# Substitutions in an antibody Fv against a DUF4326 protein

The target is a DUF4326 domain-containing protein from Phaeodactylibacter sp.

Target sequence: MPKRIHRKTRYTKLPEGAVLVTRGSRWGNPFRLVEHGGEYTREESIRLYREYIIKKIREEPERYDLSLLRGKDLACSCKLEELCHGDVLLELANGPAFA

Starting heavy (HC) and light (LC) chains, each numbered sequentially: VH: DVKLVESGGGLVKPGGSLKLSCAASGFTFSSSRMSWVRQTPEKRLEWVAIIPPGVDMTYYSDSVKGRFTISRDNAKNTLYLQMSSLKSEDTAMYYCTRYERLGKTGRGIKYWGQGTSVTVSS VL: DIQMTQSPASLSASVGETVTITCRASGNIKNRLAWYQQKQGKSPQLLVYNAKNLLDGVPSRFSGSGSGTQYSLKINSLQPEDFGSYYCQHDDVTRYTFGGGTKLEIK

Predicted complex (target, then binder):
Amino acid sequence: MPKRIHRKTRYTKLPEGAVLVTRGSRWGNPFRLVEHGGEYTREESIRLYREYIIKKIREEPERYDLSLLRGKDLACSCKLEELCHGDVLLELANGPAFA
Amino acid sequence: DVKLVESGGGLVKPGGSLKLSCAASGFTFSSSRMSWVRQTPEKRLEWVAIIPPGVDMTYYSDSVKGRFTISRDNAKNTLYLQMSSLKSEDTAMYYCTRYERLGKTGRGIKYWGQGTSVTVSS
Amino acid sequence: DIQMTQSPASLSASVGETVTITCRASGNIKNRLAWYQQKQGKSPQLLVYNAKNLLDGVPSRFSGSGSGTQYSLKINSLQPEDFGSYYCQHDDVTRYTFGGGTKLEIK
Repeated sequence: MPKRIHRKTRYTKLPEGAVLVTRGSRWGNPFRLVEHGGEYTREESIRLYREYIIKKIREEPERYDLSLLRGKDLACSCKLEELCHGDVLLELANGPAFA
Repeated sequence: DVKLVESGGGLVKPGGSLKLSCAASGFTFSSSRMSWVRQTPEKRLEWVAIIPPGVDMTYYSDSVKGRFTISRDNAKNTLYLQMSSLKSEDTAMYYCTRYERLGKTGRGIKYWGQGTSVTVSS
Repeated sequence: DIQMTQSPASLSASVGETVTITCRASGNIKNRLAWYQQKQGKSPQLLVYNAKNLLDGVPSRFSGSGSGTQYSLKINSLQPEDFGSYYCQHDDVTRYTFGGGTKLEIK
């Protein structure tokens, strides 16, 4: 079962086949949290990210190809106990709507 | 000092087009949520469009969706509103607005421009 | 979508009186409500954010209250500069919803 992986530092070795979905990748979340100098609560950021990434998938399907994520563990900097845009990506990549 | 100066308003016939501009200074424009809010002749305030910073997303009220386009040029510190298929109901004073986070999670429109007037009449 | 019902639409009062303006939301807006003052010929100015927090520089005679779907702006001991129009507004990040406004006139 694909899962989210917490990457503590940029030096953390990732399991083979895991995909980075951090801010520097195409999958990054552009809705910055208040604790990071942005304007969004975590719940707002994730809600807005879902709408945003669905739009990106529709408009640029070759760049935002969910098959690249399907069945793979997704690594981000968020703690596992916190909600994260990686959870949105897991849902979309492994859900029936894009099967 | 934060300064927002709208321009481009005028008289236009129904079905016409108009482009509004808002020149911004005194803050980091590229990091700011910007919006257009209008005030009708009946003095009602109505949201028109919102453009967040750093993301390719724009949001519109149902009354203007498909007819208006909000955009920004971060290099010129300028916000735009392209209006098309104008209706008499679009007659209003159009304000450029800037959201500023207040405290930890505060929400309010702290900065408003002086407005630019748009009249849509036969 | 959340609708905001503001009352009264107009109000006459004398200097020194206390007035209350109310806004009712069609659903729980979790204190994401602002109040604005607009003097004739001017753009709106923010008074209160998050239902209860006064913006710096706003006189303490202004106060916001409420929760859930019911919110109020109270102005104690009205001063001549307080006459004008007042608006409530819900900010849901990707949309704003304004109340219909209250015109506060000198009696």

All structures and effects on binding are a computational model's estimates, not measurements.

## Variant 1: HC p.Pro53Gly + HC p.Met57Phe + LC p.Asp92Arg

In the starting design, our first reference, HC Pro53 grazes target Tyr40, HC Met57 rests against target Tyr52 and Lys55, and LC Asp92 forms a salt bridge with target Arg47.

Compared with the reference, the variant shows a large loss of predicted affinity. No reliable pose emerges. Facing one arginine with another plausibly causes repulsion, but the HC substitutions may also contribute.

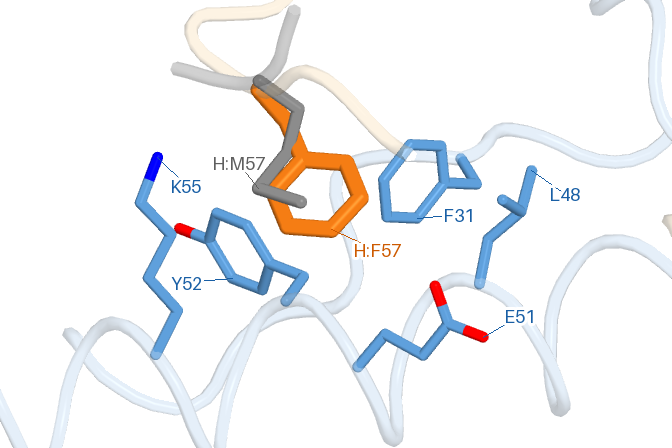
HC p.Met57Phe near target Phe31, Tyr52 and Lys55, with the old side chain gray, the new one orange and target residues blue. In every panel, a dashed line is a polar contact in that particular model; the discussion ignores those that don't recur across predictions.

## Variant 2: HC p.Arg33Ser + HC p.Pro53Ile + HC p.Arg101Gly

HC Arg33 pairs with target Glu39, HC Pro53 brushes target Tyr40, and HC Arg101 lies against target Val34.

Predicted affinity goes down. HC Ser33 hydrogen-bonds to target Glu39 and Tyr40, but the isoleucine and glycine make only glancing contacts, and HC Arg107 loses its bridge to target Glu44. Removing two arginines probably weakens attraction to this acidic surface.

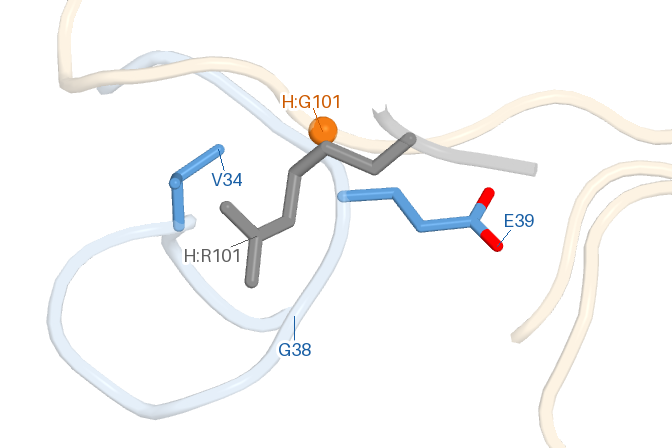
HC p.Arg101Gly with target Val34, Gly38 and Glu39.

## Variant 3: HC p.Gly54Glu + HC p.Val55Asn + HC p.Thr105Arg

HC Val55 sits on a hydrophobic patch formed by target Pro30, Phe31 and Tyr52. HC Gly54 and HC Thr105 skim target Pro30 and Thr41, respectively.

Modelled binding is greatly diminished, with no dependable pose to inspect. One likely cost is stripping water from charged and polar groups beside a patch that offers little in return.

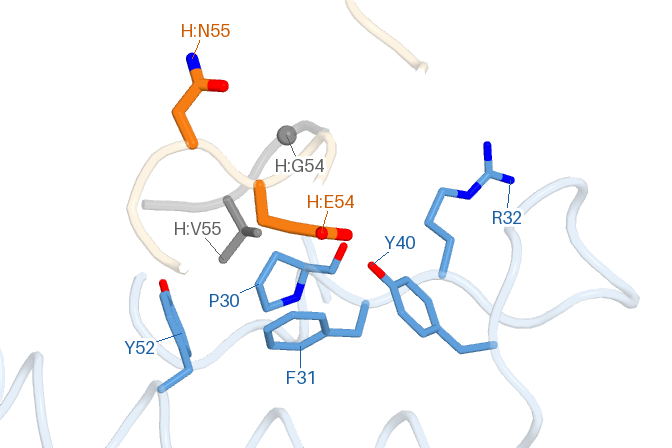
HC p.Val55Asn + HC p.Gly54Glu laid onto the reference pose, with target Pro30, Phe31 and Tyr52.

## Variant 4: HC p.Pro52Leu + HC p.Lys104Thr

HC Pro52 lightly contacts target Tyr40, and HC Lys104 just reaches target Val34.

Calculations indicate that the pair favors complex formation, and it becomes the reference. Both new residues make only light contacts, HC Leu52 with target Phe31 and Leu48. However, HC Met57 gains target Phe31 and HC Tyr59 hydrogen-bonds to target Glu51, while salt bridges from HC Arg33 and HC Asp56 disappear. Replacing proline may let CDR-H2 settle differently.

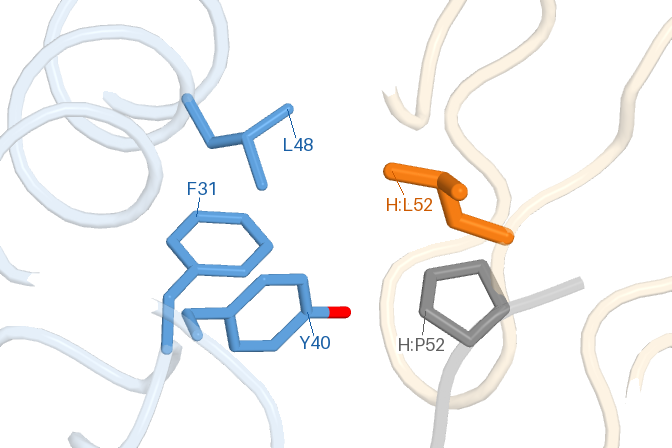
HC p.Pro52Leu with target Phe31, Tyr40 and Leu48.

## Variant 5: HC p.Thr105Ile + LC p.Val93Asp

HC Thr105 now grazes target Val34, while LC Val93 leans on target Glu44.

Against the reference, predicted affinity is essentially unchanged, and neither substitution is kept. LC Asp93 takes over the bridge to target Arg47 from LC Asp92 but approaches the like-charged target Glu44. That repulsion may offset new bridges from HC Arg33 and HC Arg101.

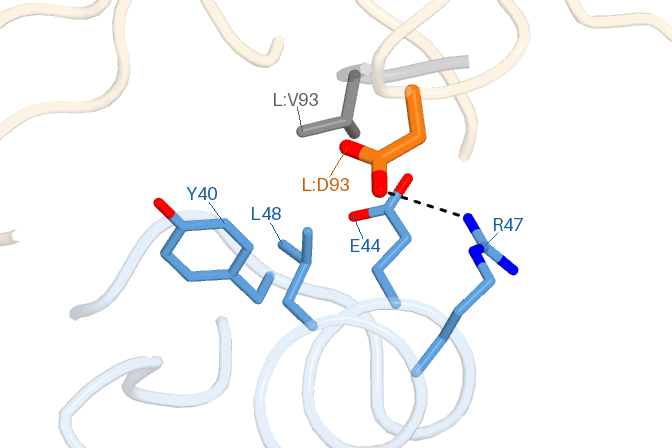
LC p.Val93Asp with target Glu44 and Arg47.

## Variant 6: HC p.Gly54Pro + HC p.Val55Thr + HC p.Glu100Lys

HC Val55 covers the target's hydrophobic patch; HC Gly54 and HC Glu100 make no lasting contact.

Predicted affinity goes up, making this the reference. HC Pro54 adds packing against target Pro30 and Phe31, HC Thr55 keeps valine's contacts with a similar branched shape, and HC Pro53 gains a backbone hydrogen bond to target Tyr40. Proline may stiffen the loop usefully. HC Lys100 stays out of contact, though its charge could also help.

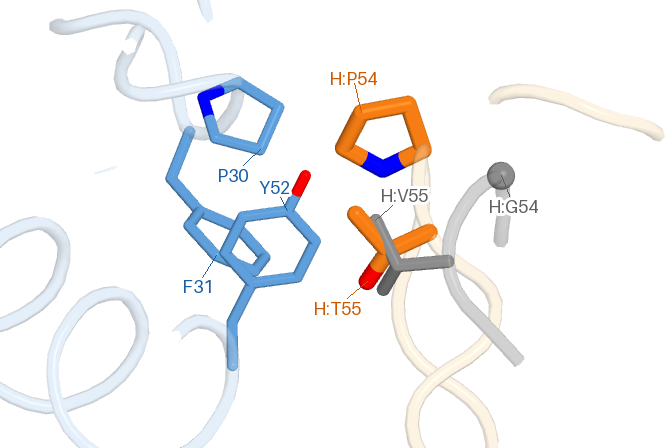
HC p.Val55Thr + HC p.Gly54Pro with target Pro30, Phe31 and Tyr52.

## Variant 7: HC p.Arg33Ser + HC p.Tyr59Ile + HC p.Arg101Val

In this reference, HC Arg33 again bridges to target Glu39. HC Arg101 contacts target Val34 and Glu39, and HC Tyr59 lies across target Leu48 and Glu51.

Computed binding is diminished. HC Val101 retains target Val34, but the serine and isoleucine only brush their partners. Lost polar bonds to target Glu39 and Glu51 are a likely cause.

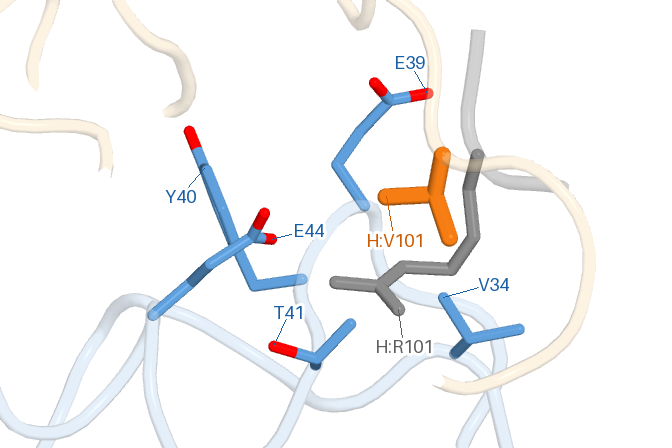
HC p.Arg101Val near target Val34 and Glu39, with the old binder laid onto the new pose.

## Variant 8: HC p.Leu52Trp + LC p.Thr94Asp

HC Leu52 rests on target Leu48, and LC Thr94 skims target Arg47 and Leu48.

Calculations indicate that the pair strongly disfavors complex formation, and the pose is uncertain. Tryptophan may be too bulky, or aspartate poorly suited to a hydrophobic neighbor.

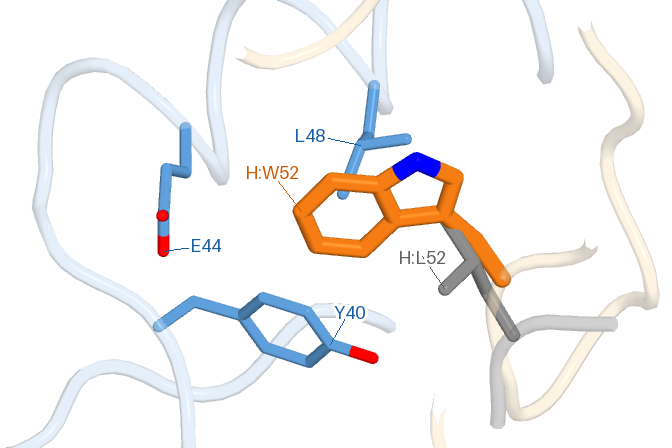
HC p.Leu52Trp with target Tyr40, Glu44 and Leu48.

## Variant 9: HC p.Thr55Phe + LC p.Arg32Gly + LC p.Asp92Ser

HC Thr55 occupies the hydrophobic patch. Target Arg47 pairs with LC Asp92 and lies near the like-charged LC Arg32.

Relative to the reference, the variant shows a large predicted loss of affinity. HC Phe55 misses target Phe31, LC Gly32 makes no stable contact, and LC Ser92 offers target Arg47 only a backbone hydrogen bond. Poorer packing and the missing salt bridge could both matter.

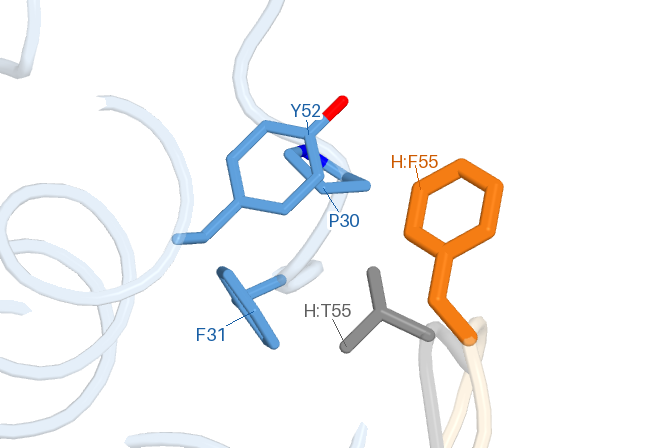
HC p.Thr55Phe with target Pro30, Phe31 and Tyr52.

## Variant 10: HC p.Pro53Leu + HC p.Thr55Met + LC p.Thr94Tyr

The HC Pro53 backbone bonds to target Tyr40, HC Thr55 covers the patch, and LC Thr94 grazes target Arg47 and Leu48.

Predicted affinity drops sharply, although HC Leu53 keeps the backbone bond and LC Tyr94 adds a hydrogen bond to target Glu51. Like phenylalanine, HC Met55 loses target Phe31, suggesting that this position prefers a compact, branched side chain.

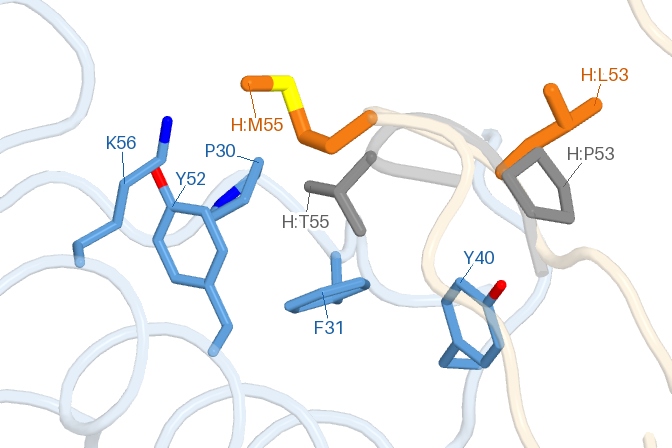
HC p.Thr55Met + HC p.Pro53Leu with target Pro30, Phe31, Tyr40 and Tyr52.

## Variant 11: HC p.Pro54Trp + HC p.Tyr59His

HC Pro54 nestles against target Pro30 and Phe31; HC Tyr59 engages target Leu48 and Glu51.

Modelled binding is weakened. HC Trp54 finds no steady partner, and HC Pro53 loses its backbone bond. HC His59 still bonds to target Glu51 but gives up target Leu48. Reduced packing at either site could explain the decline.

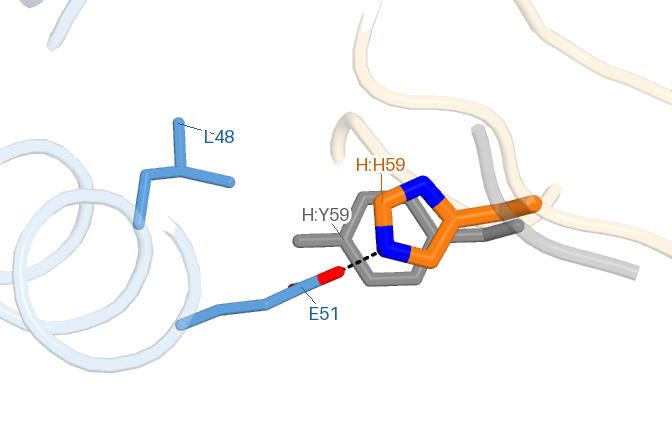
HC p.Tyr59His with target Leu48 and Glu51.

## Variant 12: HC p.Leu52Phe + LC p.Arg32Ile

HC Leu52 contacts target Leu48, while LC Arg32 sits near target Arg47.

Calculations indicate that the pair is roughly neutral toward complex formation, so the reference stays. HC Phe52 reaches target Tyr40 as well as Leu48, and LC Ile32 removes a like-charge encounter. HC Pro54 loses target Phe31, however, perhaps cancelling those gains.

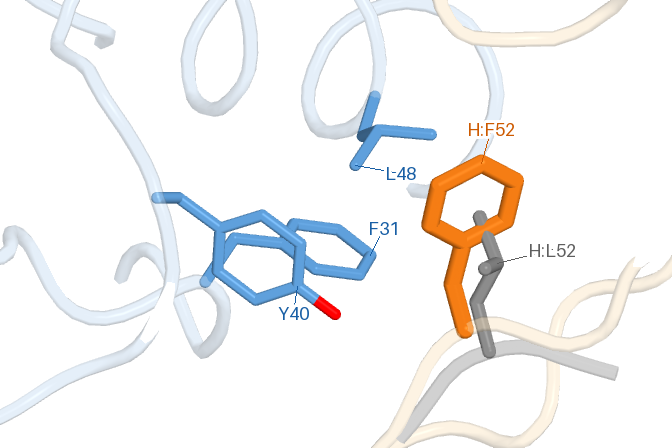
HC p.Leu52Phe with target Phe31, Tyr40 and Leu48.

## Variant 13: HC p.Arg33Asn + HC p.Pro54Leu + LC p.Arg32His

HC Arg33 pairs with target Glu39, HC Pro54 meets target Pro30 and Phe31, and LC Arg32 neighbors target Arg47.

Compared with the reference, the variant loses predicted affinity. HC Asn33 hydrogen-bonds to target Tyr40, but HC Leu54 merely brushes target Pro30 and LC His32 has no stable partner. Weaker packing and the loss of salt bridges at HC 33 and LC 92 probably contribute.

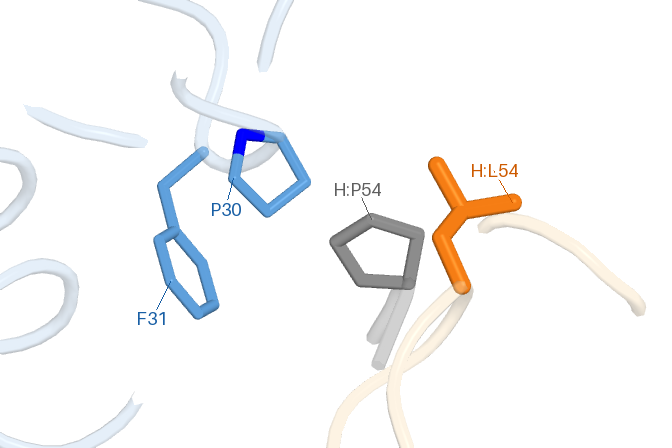
HC p.Pro54Leu with target Pro30 and Phe31.

## Variant 14: HC p.Gly103Asn + LC p.Leu55Ala + LC p.Asp91Val

None of the three original residues consistently touches the target.

Predicted affinity rises, and this variant becomes the reference. The new residues also stay out of contact, although HC Arg107 gains a salt bridge to target Glu39. An indirect effect through loop shape or charge is possible, but the contacts do not settle the cause.

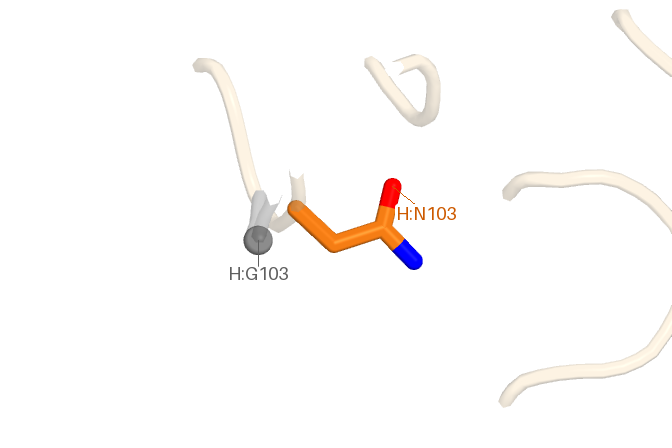
HC p.Gly103Asn, with no target residue close enough to draw.

## Variant 15: HC p.Thr58Ala + LC p.Ile29Asp + LC p.Leu54Ser

These three original residues also lack lasting target contacts.

Computed binding is about preserved, and the reference stays. The replacements do not engage the target either, which may explain the indifference, though LC Asp92 now approaches the like-charged target Glu44.

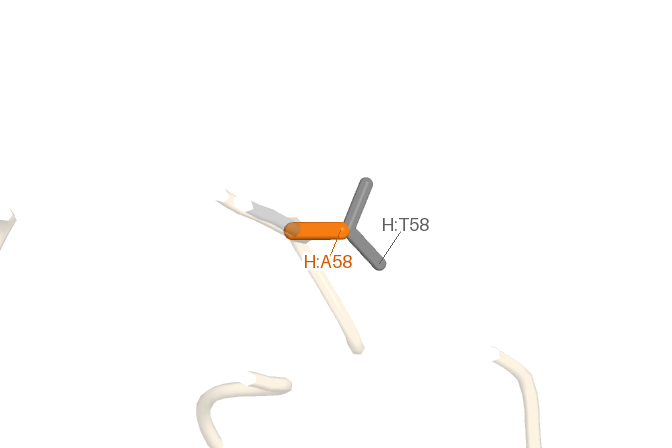
HC p.Thr58Ala, with no target residue near enough to show.

## The resulting design

Variant 14 is the best overall and is predicted to bind far better than the start, with a confidently modelled interface. It carries HC p.Pro52Leu + p.Gly54Pro + p.Val55Thr + p.Glu100Lys + p.Gly103Asn + p.Lys104Thr and LC p.Leu55Ala + p.Asp91Val.

Final sequences: VH: DVKLVESGGGLVKPGGSLKLSCAASGFTFSSSRMSWVRQTPEKRLEWVAIILPPTDMTYYSDSVKGRFTISRDNAKNTLYLQMSSLKSEDTAMYYCTRYKRLNTTGRGIKYWGQGTSVTVSS VL: DIQMTQSPASLSASVGETVTITCRASGNIKNRLAWYQQKQGKSPQLLVYNAKNLADGVPSRFSGSGSGTQYSLKINSLQPEDFGSYYCQHVDVTRYTFGGGTKLEIK

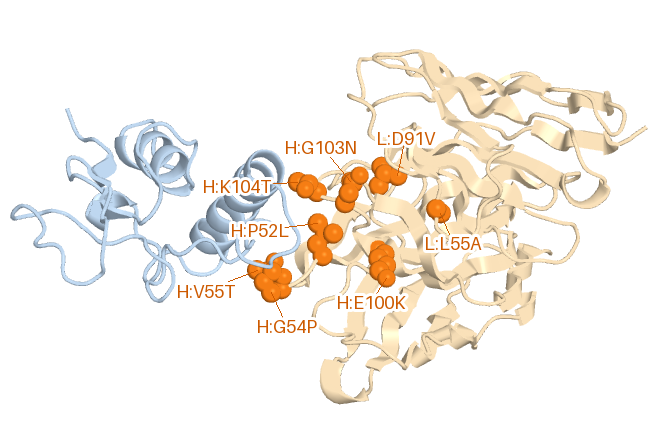
The final complex, with the target pale blue, the binder pale orange and side chains that differ from the start as orange spheres.

## What this target wants

Because substitutions always come in groups here, preferences at single positions are inferences. The predictions favor compact CDR-H2 packing on target Pro30, Phe31 and Tyr52, with proline at HC 54, threonine at HC 55 and methionine at HC 57. Leucine or phenylalanine at HC 52 suits target Leu48, while tyrosine at HC 59 both packs there and hydrogen-bonds to target Glu51.

Around this core, they favor complementary charges: HC Arg33 and HC Arg107 toward the acidic target Glu39 and Glu44 region, and LC Asp92 opposite target Arg47. HC Arg101 and HC Thr104 cover target Val34, and LC Val93 adds packing near target Tyr40.

They disfavor combinations that put large side chains at HC 54 or HC 55, strip the HC interface arginines, or leave target Arg47 without an acidic partner.